# Antibody Fv variants against a DeoR-like repressor sensor domain

The binder covers a mixed surface of aromatic, aliphatic and charged side chains on the C-terminal sensor domain of a DeoR-like transcriptional repressor from Lactobacillus. All structures and outcomes here come from computation, with nothing measured in an assay.

Target sequence: MIEYVKHFIATHFFSKFHARLAFIYPSTITTDGLYMADVEQTQIKRIMLVNSNIVLALIDHTKFNNNNDFVKLCDLDYLDYVITDRPISDDTILQALKKNRVNIIYKKLGGIL

Starting Fv: VH: QVQLQESGPGLVKPSETLSLTCTVSGFSISDYDLHWVRQAPGKGLEWLGVIFEFGKTDYNTPFTSRLTISVDTSKNQFSLKLSSVTAADTAVYYCARADVFAMNHWGQGTLVTVSS VL: EIVLTQSPDFQSVTPKEKVTITCRASQSVGLYLHWYQQKPDQSPKLLIKHANKLLSGIPSRFSGSGSGTDFTLTINSLEAEDAATYYCQQTLESPLTFGQGTKLEIK

Modelled complex:
């Protein structure tokens, strides 16, 4: 169980960390945001989102709109890019990403798996 | 479609407990950090406390002995109780939802007057 | 606790002009600084999160800059509807604190 009584202590420790890019591997993306399965990683990833210039989400086509009990990481407006393996077929997701000015990069090659 | 709405008595007598409820719609309260903020008439904003998405609370120092923030997930509500109130507790009380620390959704506020 | 000091407390401004509001933190807050607008009898409205990230639906004439201890909110051609009180807020450490507010009025 993660203790949140002083969760701002972890934020203070990482507040000096700056990165050009943050890569996020969400468990799902919905119209409401990005979701993760791991509670502890979610807290760390939120700090990385704030301290990074560019945020990229890497997700395959099977994971959009996944209805599991995941932990919300953030709203869509934290994303700069979504990198995925196929064109996104769900029009509501496409419109939500466009509204939040998220750039979609299709990576056709499966050789990185 | 995200909405937060404060409710409760607008008048509370000194030494009694101020009790407010925030009813939310369009999201699950267990997914977000939920805050109470107040504003005395003609004054600035004062943070009271938070209930984190995993149930832990953190309160502003002057309120640690008098403030309780709680959640009722079955009703999609969270609540504030402030005991032993005085005239200094007269304020508009807001509930708010945060996303990555920033309070991006607020209720409309409810005025609570502490008067005998 | 981290004290946020805004400047000015009050400013009477002419439409179409550039307005600059500052927020100084008593110690570094990194990028954990947010700006809110509050019109009379309304709840606060988040304009800018994490120092410089403009929220969707907020006019592009608003911008934020700074990190650490010194932050600026800029309105780059004031409109009449921008008359309001503006607050900065830090969320680096508890207790979360707001600046005292800056009231903008239209001349």
């Amino acid at each position: 169980m993660i203790e949140y009584v002083k969760h701002f202590i972890a934020t203070h420790f990482f507040s000096k960390f700056h990165a050009r890019l943050a890569f996020i591997y969400p468990s799902t993306i919905t119209t409401d945001g990005l979701y993760m399965a791991d509670v502890e990683q979610t807290q760390i990833k939120r700090i990385m989102l704030v301290n990074s210039n560019i945020v990229l989400a890497l997700i395959d086509h099977t994971k959009f709109n996944n209805n599991n009990d995941f932990v919300k990481l953030c709203d869509l407006d934290y994303l700069d890019y979504v990198i995925t393996d196929r064109p996104i077929s769900d029009d509501t997701i496409l419109q939500a990403l466009k509204k939040n000015r998220v750039n979609i990069i299709y990576k056709k090659l499966g050789g990185i798996l | 479609q995200v909405q937060l709405q404060e409710s409760g008595p607008g008048l509370v007598k000194p030494s009694e407990t101020l009790s407010l409820t925030c009813t939310v719609s369009g999201f699950s309260i267990s997914d977000y950090d939920l805050h109470w903020v107040r504003q005395a008439p003609g004054k600035g904003l004062e943070w009271l406390g938070v209930i984190f998405e995993f149930g832990k609370t953190d309160y502003n120092t002057p309120f640690t002995s008098r403030l309780t923030i709680s959640v009722d997930t079955s009703k999609n509500q969270f609540s504030l109780k402030l005991s032993s109130v005085t005239a200094a507790d007269t304020a508009v009380y807001y509930c708010a939802r945060a996303d990555v620390f920033a309070m991006n959704h607020w209720g409309q506020g409810t005025l609570v007057t502490v008067s005998s | 606790e981290i004290v946020l000091t805004q400047s000015p407390d009050f400013q009477s401004v002419t439409p179409k002009e550039k307005v600059t509001i500052t927020c100084r933190a008593s110690q570094s807050v990194g990028l954990y600084l947010h700006w809110y607008q509050q019109k009379p009898d309304q709840s606060p409205k988040l304009l800018i999160k994490h120092a410089n990230k403009l929220l969707s639906g907020i006019p592009s004439r608003f911008s934020g800059s700074g990190s650490g201890t010194d932050f600026t909110l800029t309105i780059n051609s004031l409109e009449a509807e921008d008359a309001a009180t503006y607050y900065c807020q830090q969320t680096l450490e508890s207790p979360l604190t707001f600046g005292q507010g800056t009231k903008l009025e239209i001349k």

Numbering runs sequentially along each chain and follows no antibody scheme. The starting Fv is the first working design, and each design is built on and compared with the working design of the moment.

## Design 1: heavy-chain K56V

Against the working design, heavy-chain K56V likely loses on binding. This CDR-H2 lysine only grazes target Y4, and the valine variant cannot be placed reliably. So faint a contact does not explain the loss.

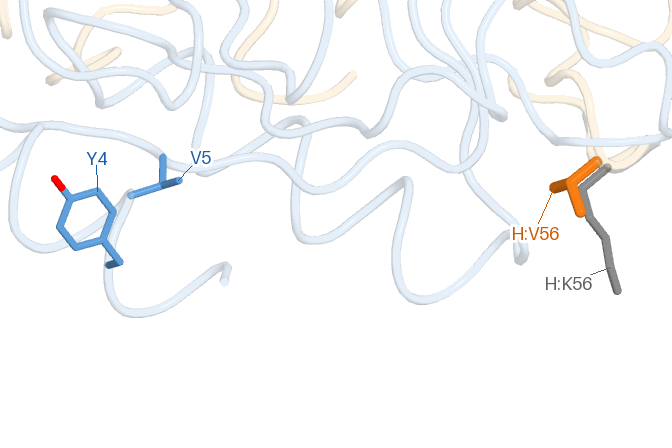
Heavy-chain K56V near target Y4 and V5, with the old side chain gray, the new one orange and target residues blue. Throughout, dashed lines are the polar contacts of just the one model drawn; some don't hold up in repeat predictions, and the text doesn't count them.

## Design 2: heavy-chain F54L/V100Y

If you make heavy-chain F54L/V100Y, predicted binding goes down. F54 in CDR-H2 rests on target Y4, while V100 in CDR-H3 sits among target R46, C74 and Y78. The variant has no dependable pose. Tyrosine may crowd the valine's site, but neither substitution is tested alone.

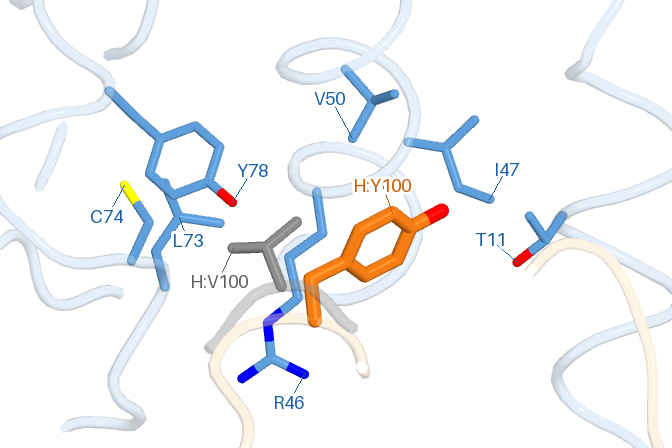
Heavy-chain V100Y, overlaid on the earlier pose, among target R46, C74 and Y78.

## Design 3: heavy-chain D99N

Following heavy-chain D99N, the modelled complex shows improved binding. The CDR-H3 aspartate lies close to two target acids, D75 and D77. Asparagine keeps the hydrogen bonds to target Y78 and the D75 backbone, and probably relieves the repulsion.

Nearby, heavy-chain R97 gains a salt bridge and heavy-chain Y32 a hydrogen bond to target D75, while heavy-chain D31 meets target K72. D99N is carried forward.

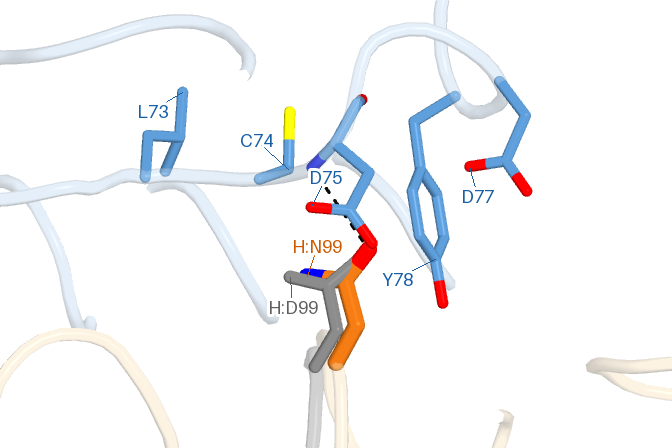
Heavy-chain D99N beside target D75, D77 and Y78.

## Design 4: light-chain L55N

The predicted binding verdict for light-chain L55N: improved. This CDR-L2 leucine has no lasting target contact, and asparagine only brushes target D77. Heavy-chain V100 gains contact with target L49, while light-chain L31 leaves target V50 and light-chain H50 loses its hydrogen bond to target Y78. The benefit may therefore be indirect. L55N joins the working design.

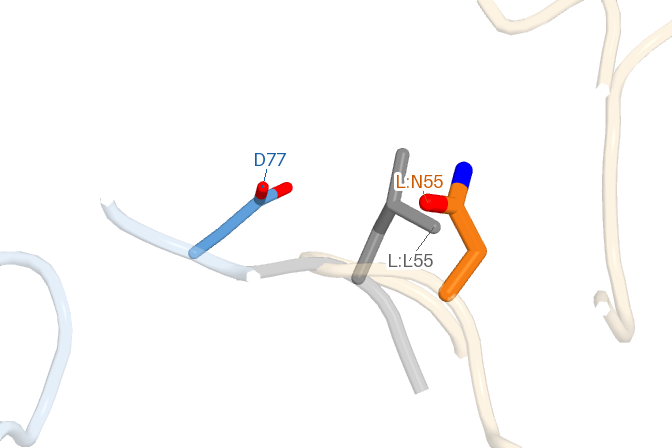
Light-chain L55N near target D77.

## Design 5: heavy-chain V100I

Here heavy-chain V100I is examined, and computed binding is diminished. Valine nestles against target R46, L49, C74 and Y78, whereas isoleucine keeps only R46 and Y78. Neighbouring heavy-chain F101 trades target R46 and V50 for H7. Even one extra carbon seems to unseat the loop.

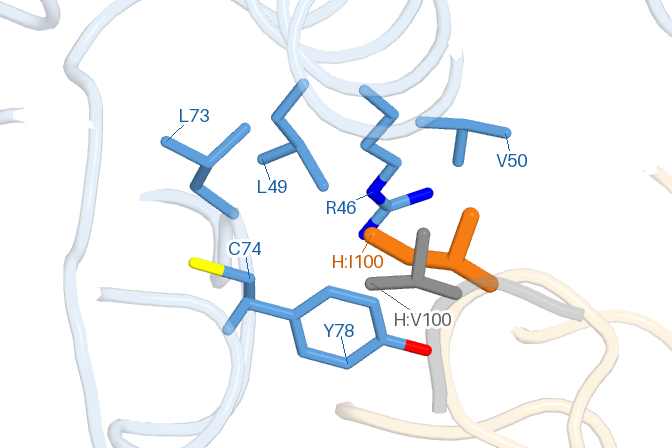
Heavy-chain V100I among target R46, L49, C74 and Y78, with the old binder overlaid on the new pose.

## Design 6: heavy-chain F101W / light-chain K53L

Heavy-chain F101W / light-chain K53L likely loses heavily to the working design on binding. F101 in CDR-H3 lies against target R46 and V50, and K53 in CDR-L2 hydrogen-bonds to the backbone of target S52. No trustworthy pose emerges afterwards. Tryptophan may be too bulky, and a leucine side chain cannot hydrogen-bond, but the two effects cannot be separated.

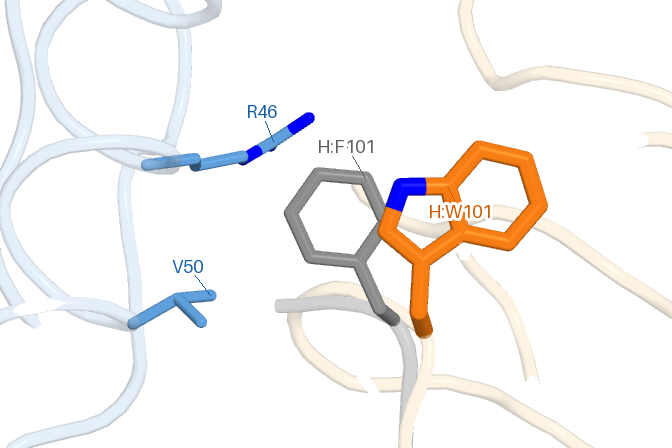
Heavy-chain F101W, overlaid on the earlier pose, beside target R46 and V50.

## Design 7: heavy-chain D31N

If you make heavy-chain D31N, expected binding drops. The CDR-H1 aspartate touches target K72, while asparagine holds no stable contact. Heavy-chain Y32 and R97 lose their bonds to target D75, and R97 ends up near the likewise positive K72. The acid plausibly offsets the positive charge gathered here.

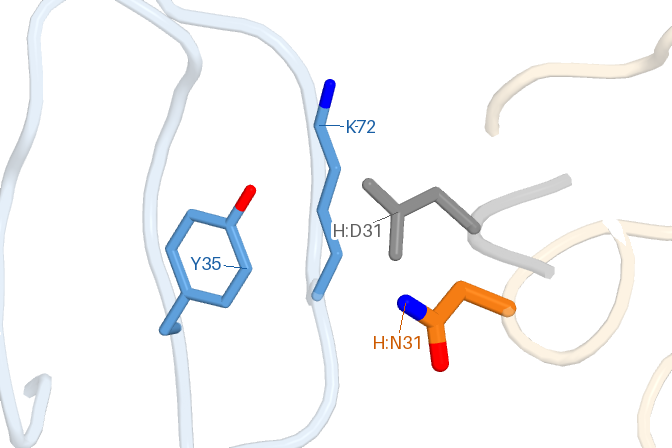
Heavy-chain D31N near target Y35 and K72.

## Design 8: heavy-chain V100P

Following heavy-chain V100P, the modelled complex shows severely impaired binding. Proline retains target R46, C74 and Y78 and adds a backbone hydrogen bond to Y78, but lets go of L49. Heavy-chain R97 loses its salt bridge to target D75 and approaches K72. Proline's constrained backbone may reshape CDR-H3 at a cost that new hydrogen bonds do not repay.

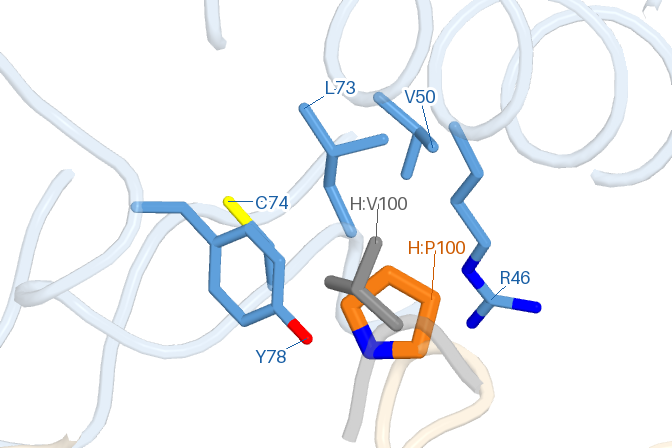
Heavy-chain V100P among target R46, C74 and Y78, with the old binder overlaid on the new pose.

## Design 9: light-chain K49V

The predicted binding verdict for light-chain K49V: much worse. This framework lysine forms a salt bridge with target D77 and leans on Y78. The variant finds no convincing placement, perhaps because valine has neither the charge nor the reach for those contacts.

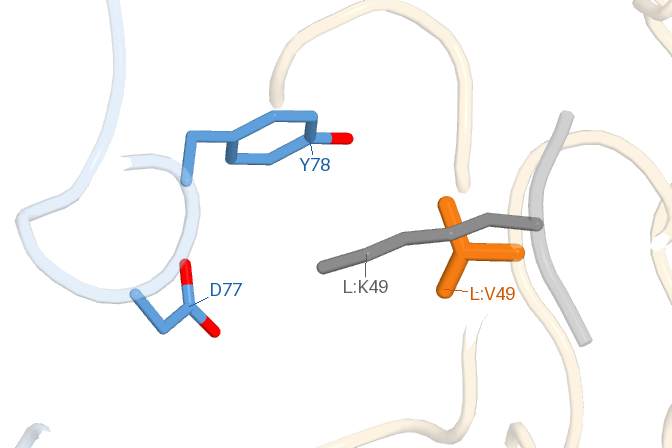
Light-chain K49V beside target D77 and Y78.

## Design 10: heavy-chain F101Y / light-chain L92K

Here heavy-chain F101Y / light-chain L92K is examined, and computed binding is enhanced. Tyrosine covers target R46 and V50 as phenylalanine does. Light-chain position 92, in CDR-L3, has no persistent target contact with either side chain at this stage. The contacts do not explain the gain or show which substitution supplies it. Both are carried forward.

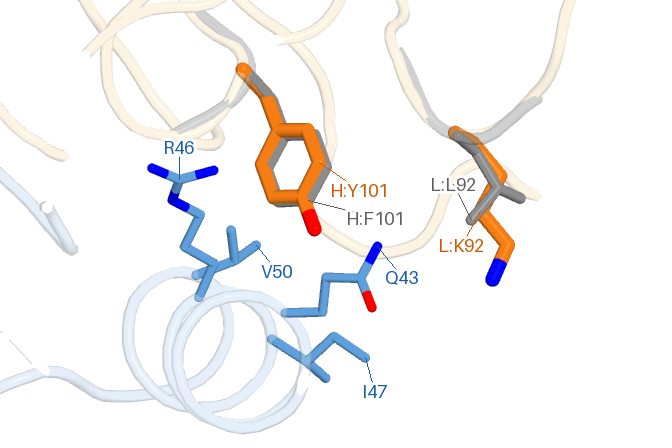
Heavy-chain F101Y / light-chain L92K, with target Q43, R46, I47 and V50.

## Design 11: heavy-chain V100M

Against the working design, heavy-chain V100M likely loses on binding by a wide margin. Methionine touches the same target residues as valine, but its neighbours suffer. Heavy-chain N99 loses a hydrogen bond to target D75 and its packing against Y78, and heavy-chain Y101 leaves target R46. The longer side chain may push the loop outward.

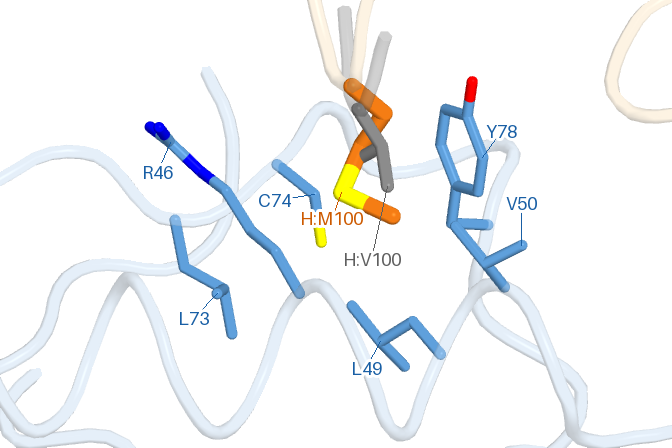
Heavy-chain V100M among target R46, L49, C74 and Y78.

## Design 12: light-chain Y32L/N55E

If you make light-chain Y32L/N55E, predicted binding stays about level. Leucine in CDR-L1 preserves the tyrosine's contact with target V50, while glutamate brings a like charge near target D77. Light-chain K49 loses its salt bridge to D77, and heavy-chain Y101 gains target I47. These changes may offset one another, and the working design stays as it is.

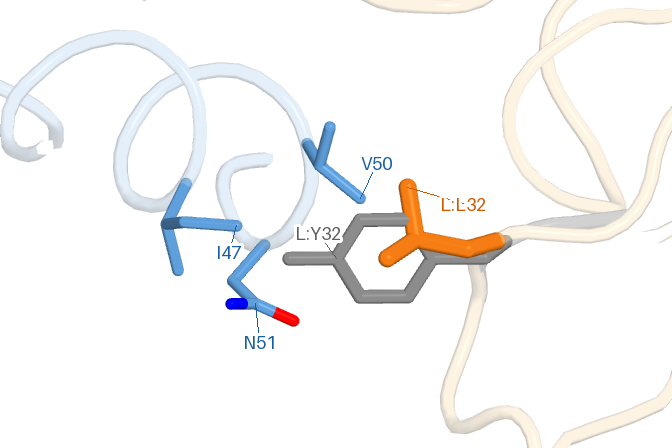
Light-chain Y32L near target I47, V50 and N51.

## Design 13: light-chain Y32W

Following light-chain Y32W, the modelled complex shows impaired binding. Tryptophan still meets target V50, but heavy-chain Y32, V100 and Y101 lose their packing against target K72, L49 and R46, respectively. The larger ring may tilt the Fv and loosen the heavy chain's fit.

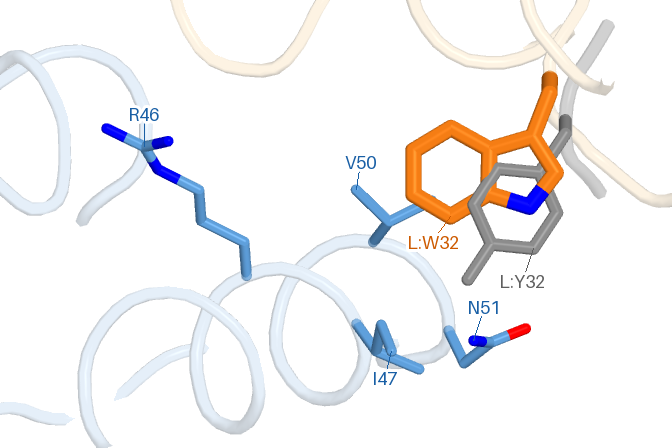
Light-chain Y32W near target R46, I47, V50 and N51.

## Design 14: heavy-chain V100A/Y101F

The predicted binding verdict for heavy-chain V100A/Y101F: far worse. Together, V100 and Y101 cover target R46, L49, V50, C74 and Y78, and the variant has no reliable pose. Alanine may underfill the valine's site, but the simultaneous removal of the tyrosine hydroxyl leaves the cause open.

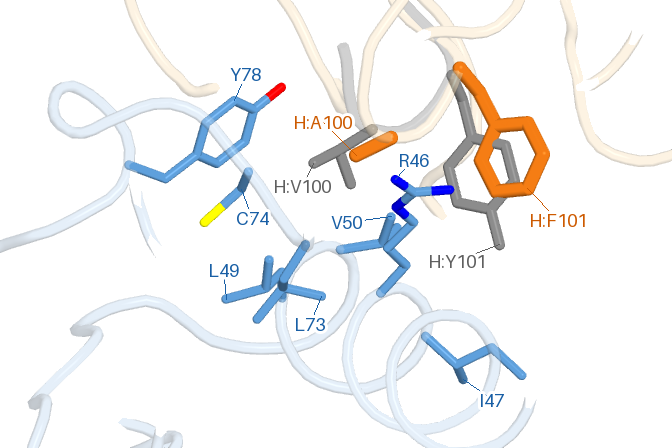
Heavy-chain V100A/Y101F, overlaid on the earlier pose, among target R46, L49, V50, C74 and Y78.

## Design 15: heavy-chain Y32Q

Here heavy-chain Y32Q is examined, and computed binding is diminished. The CDR-H1 tyrosine lies against target K72 and D75 and hydrogen-bonds to both. Glutamine scarcely reaches K72, and heavy-chain R97 now sits near that positive charge. Polarity alone apparently cannot replace the ring's shape and reach.

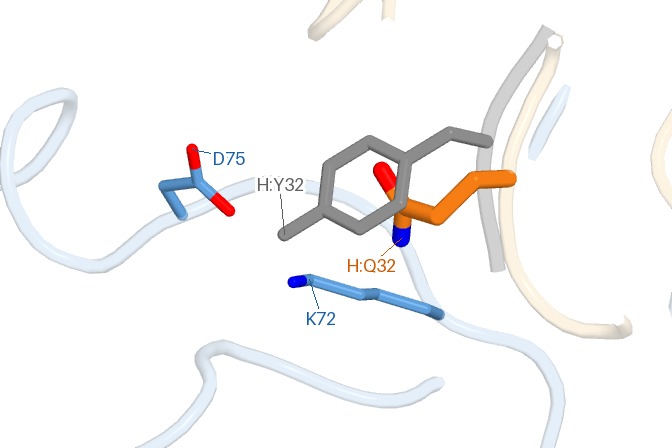
Heavy-chain Y32Q beside target K72 and D75.

## What this target wants from a binder

The best design combines heavy-chain D99N/F101Y with light-chain L55N/L92K. Its predicted binding is far better than that of the starting Fv, with moderate confidence in the modelled interface.

Final Fv: VH: QVQLQESGPGLVKPSETLSLTCTVSGFSISDYDLHWVRQAPGKGLEWLGVIFEFGKTDYNTPFTSRLTISVDTSKNQFSLKLSSVTAADTAVYYCARANVYAMNHWGQGTLVTVSS VL: EIVLTQSPDFQSVTPKEKVTITCRASQSVGLYLHWYQQKPDQSPKLLIKHANKLNSGIPSRFSGSGSGTDFTLTINSLEAEDAATYYCQQTKESPLTFGQGTKLEIK

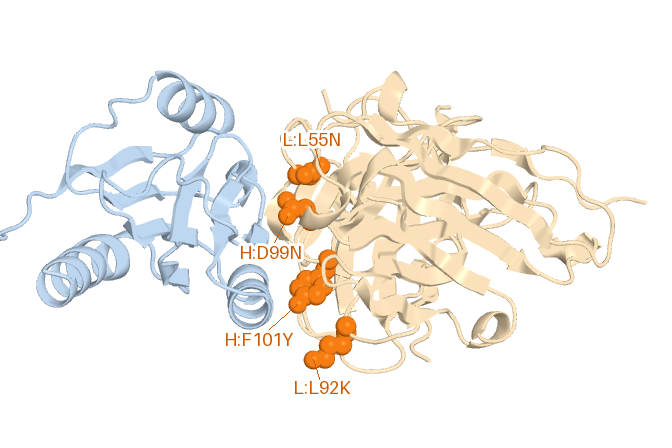
The final complex, with the target pale blue, the binder pale orange and side chains that differ from the start as orange spheres.

The predictions favor an interface centred on CDR-H3. Heavy-chain position 99 does best with a neutral hydrogen-bonding side chain beside target D75 and D77. Heavy-chain position 100 prefers compact valine against target R46, L49, C74 and Y78: isoleucine, proline and methionine each fare worse, as do the pairs containing tyrosine or alanine. At heavy-chain position 101, a single aromatic ring covers target R46 and V50.

Around this core, the predictions favor complementary charges and hydrogen bonds. Acidic heavy-chain D31 faces target K72, basic heavy-chain R97 pairs with target D75, and heavy-chain Y32 spans both target residues. Light-chain K49 reaches target D77 and Y78, although the tie in design 12 suggests that its salt bridge is not indispensable. Asparagine is preferred to leucine at light-chain position 55.

The changes to avoid, on these predictions, are an acid at heavy-chain position 99, added bulk or proline at heavy-chain position 100, tryptophan at light-chain position 32, and stripping away the side chains that meet target K72, D75 and Y78.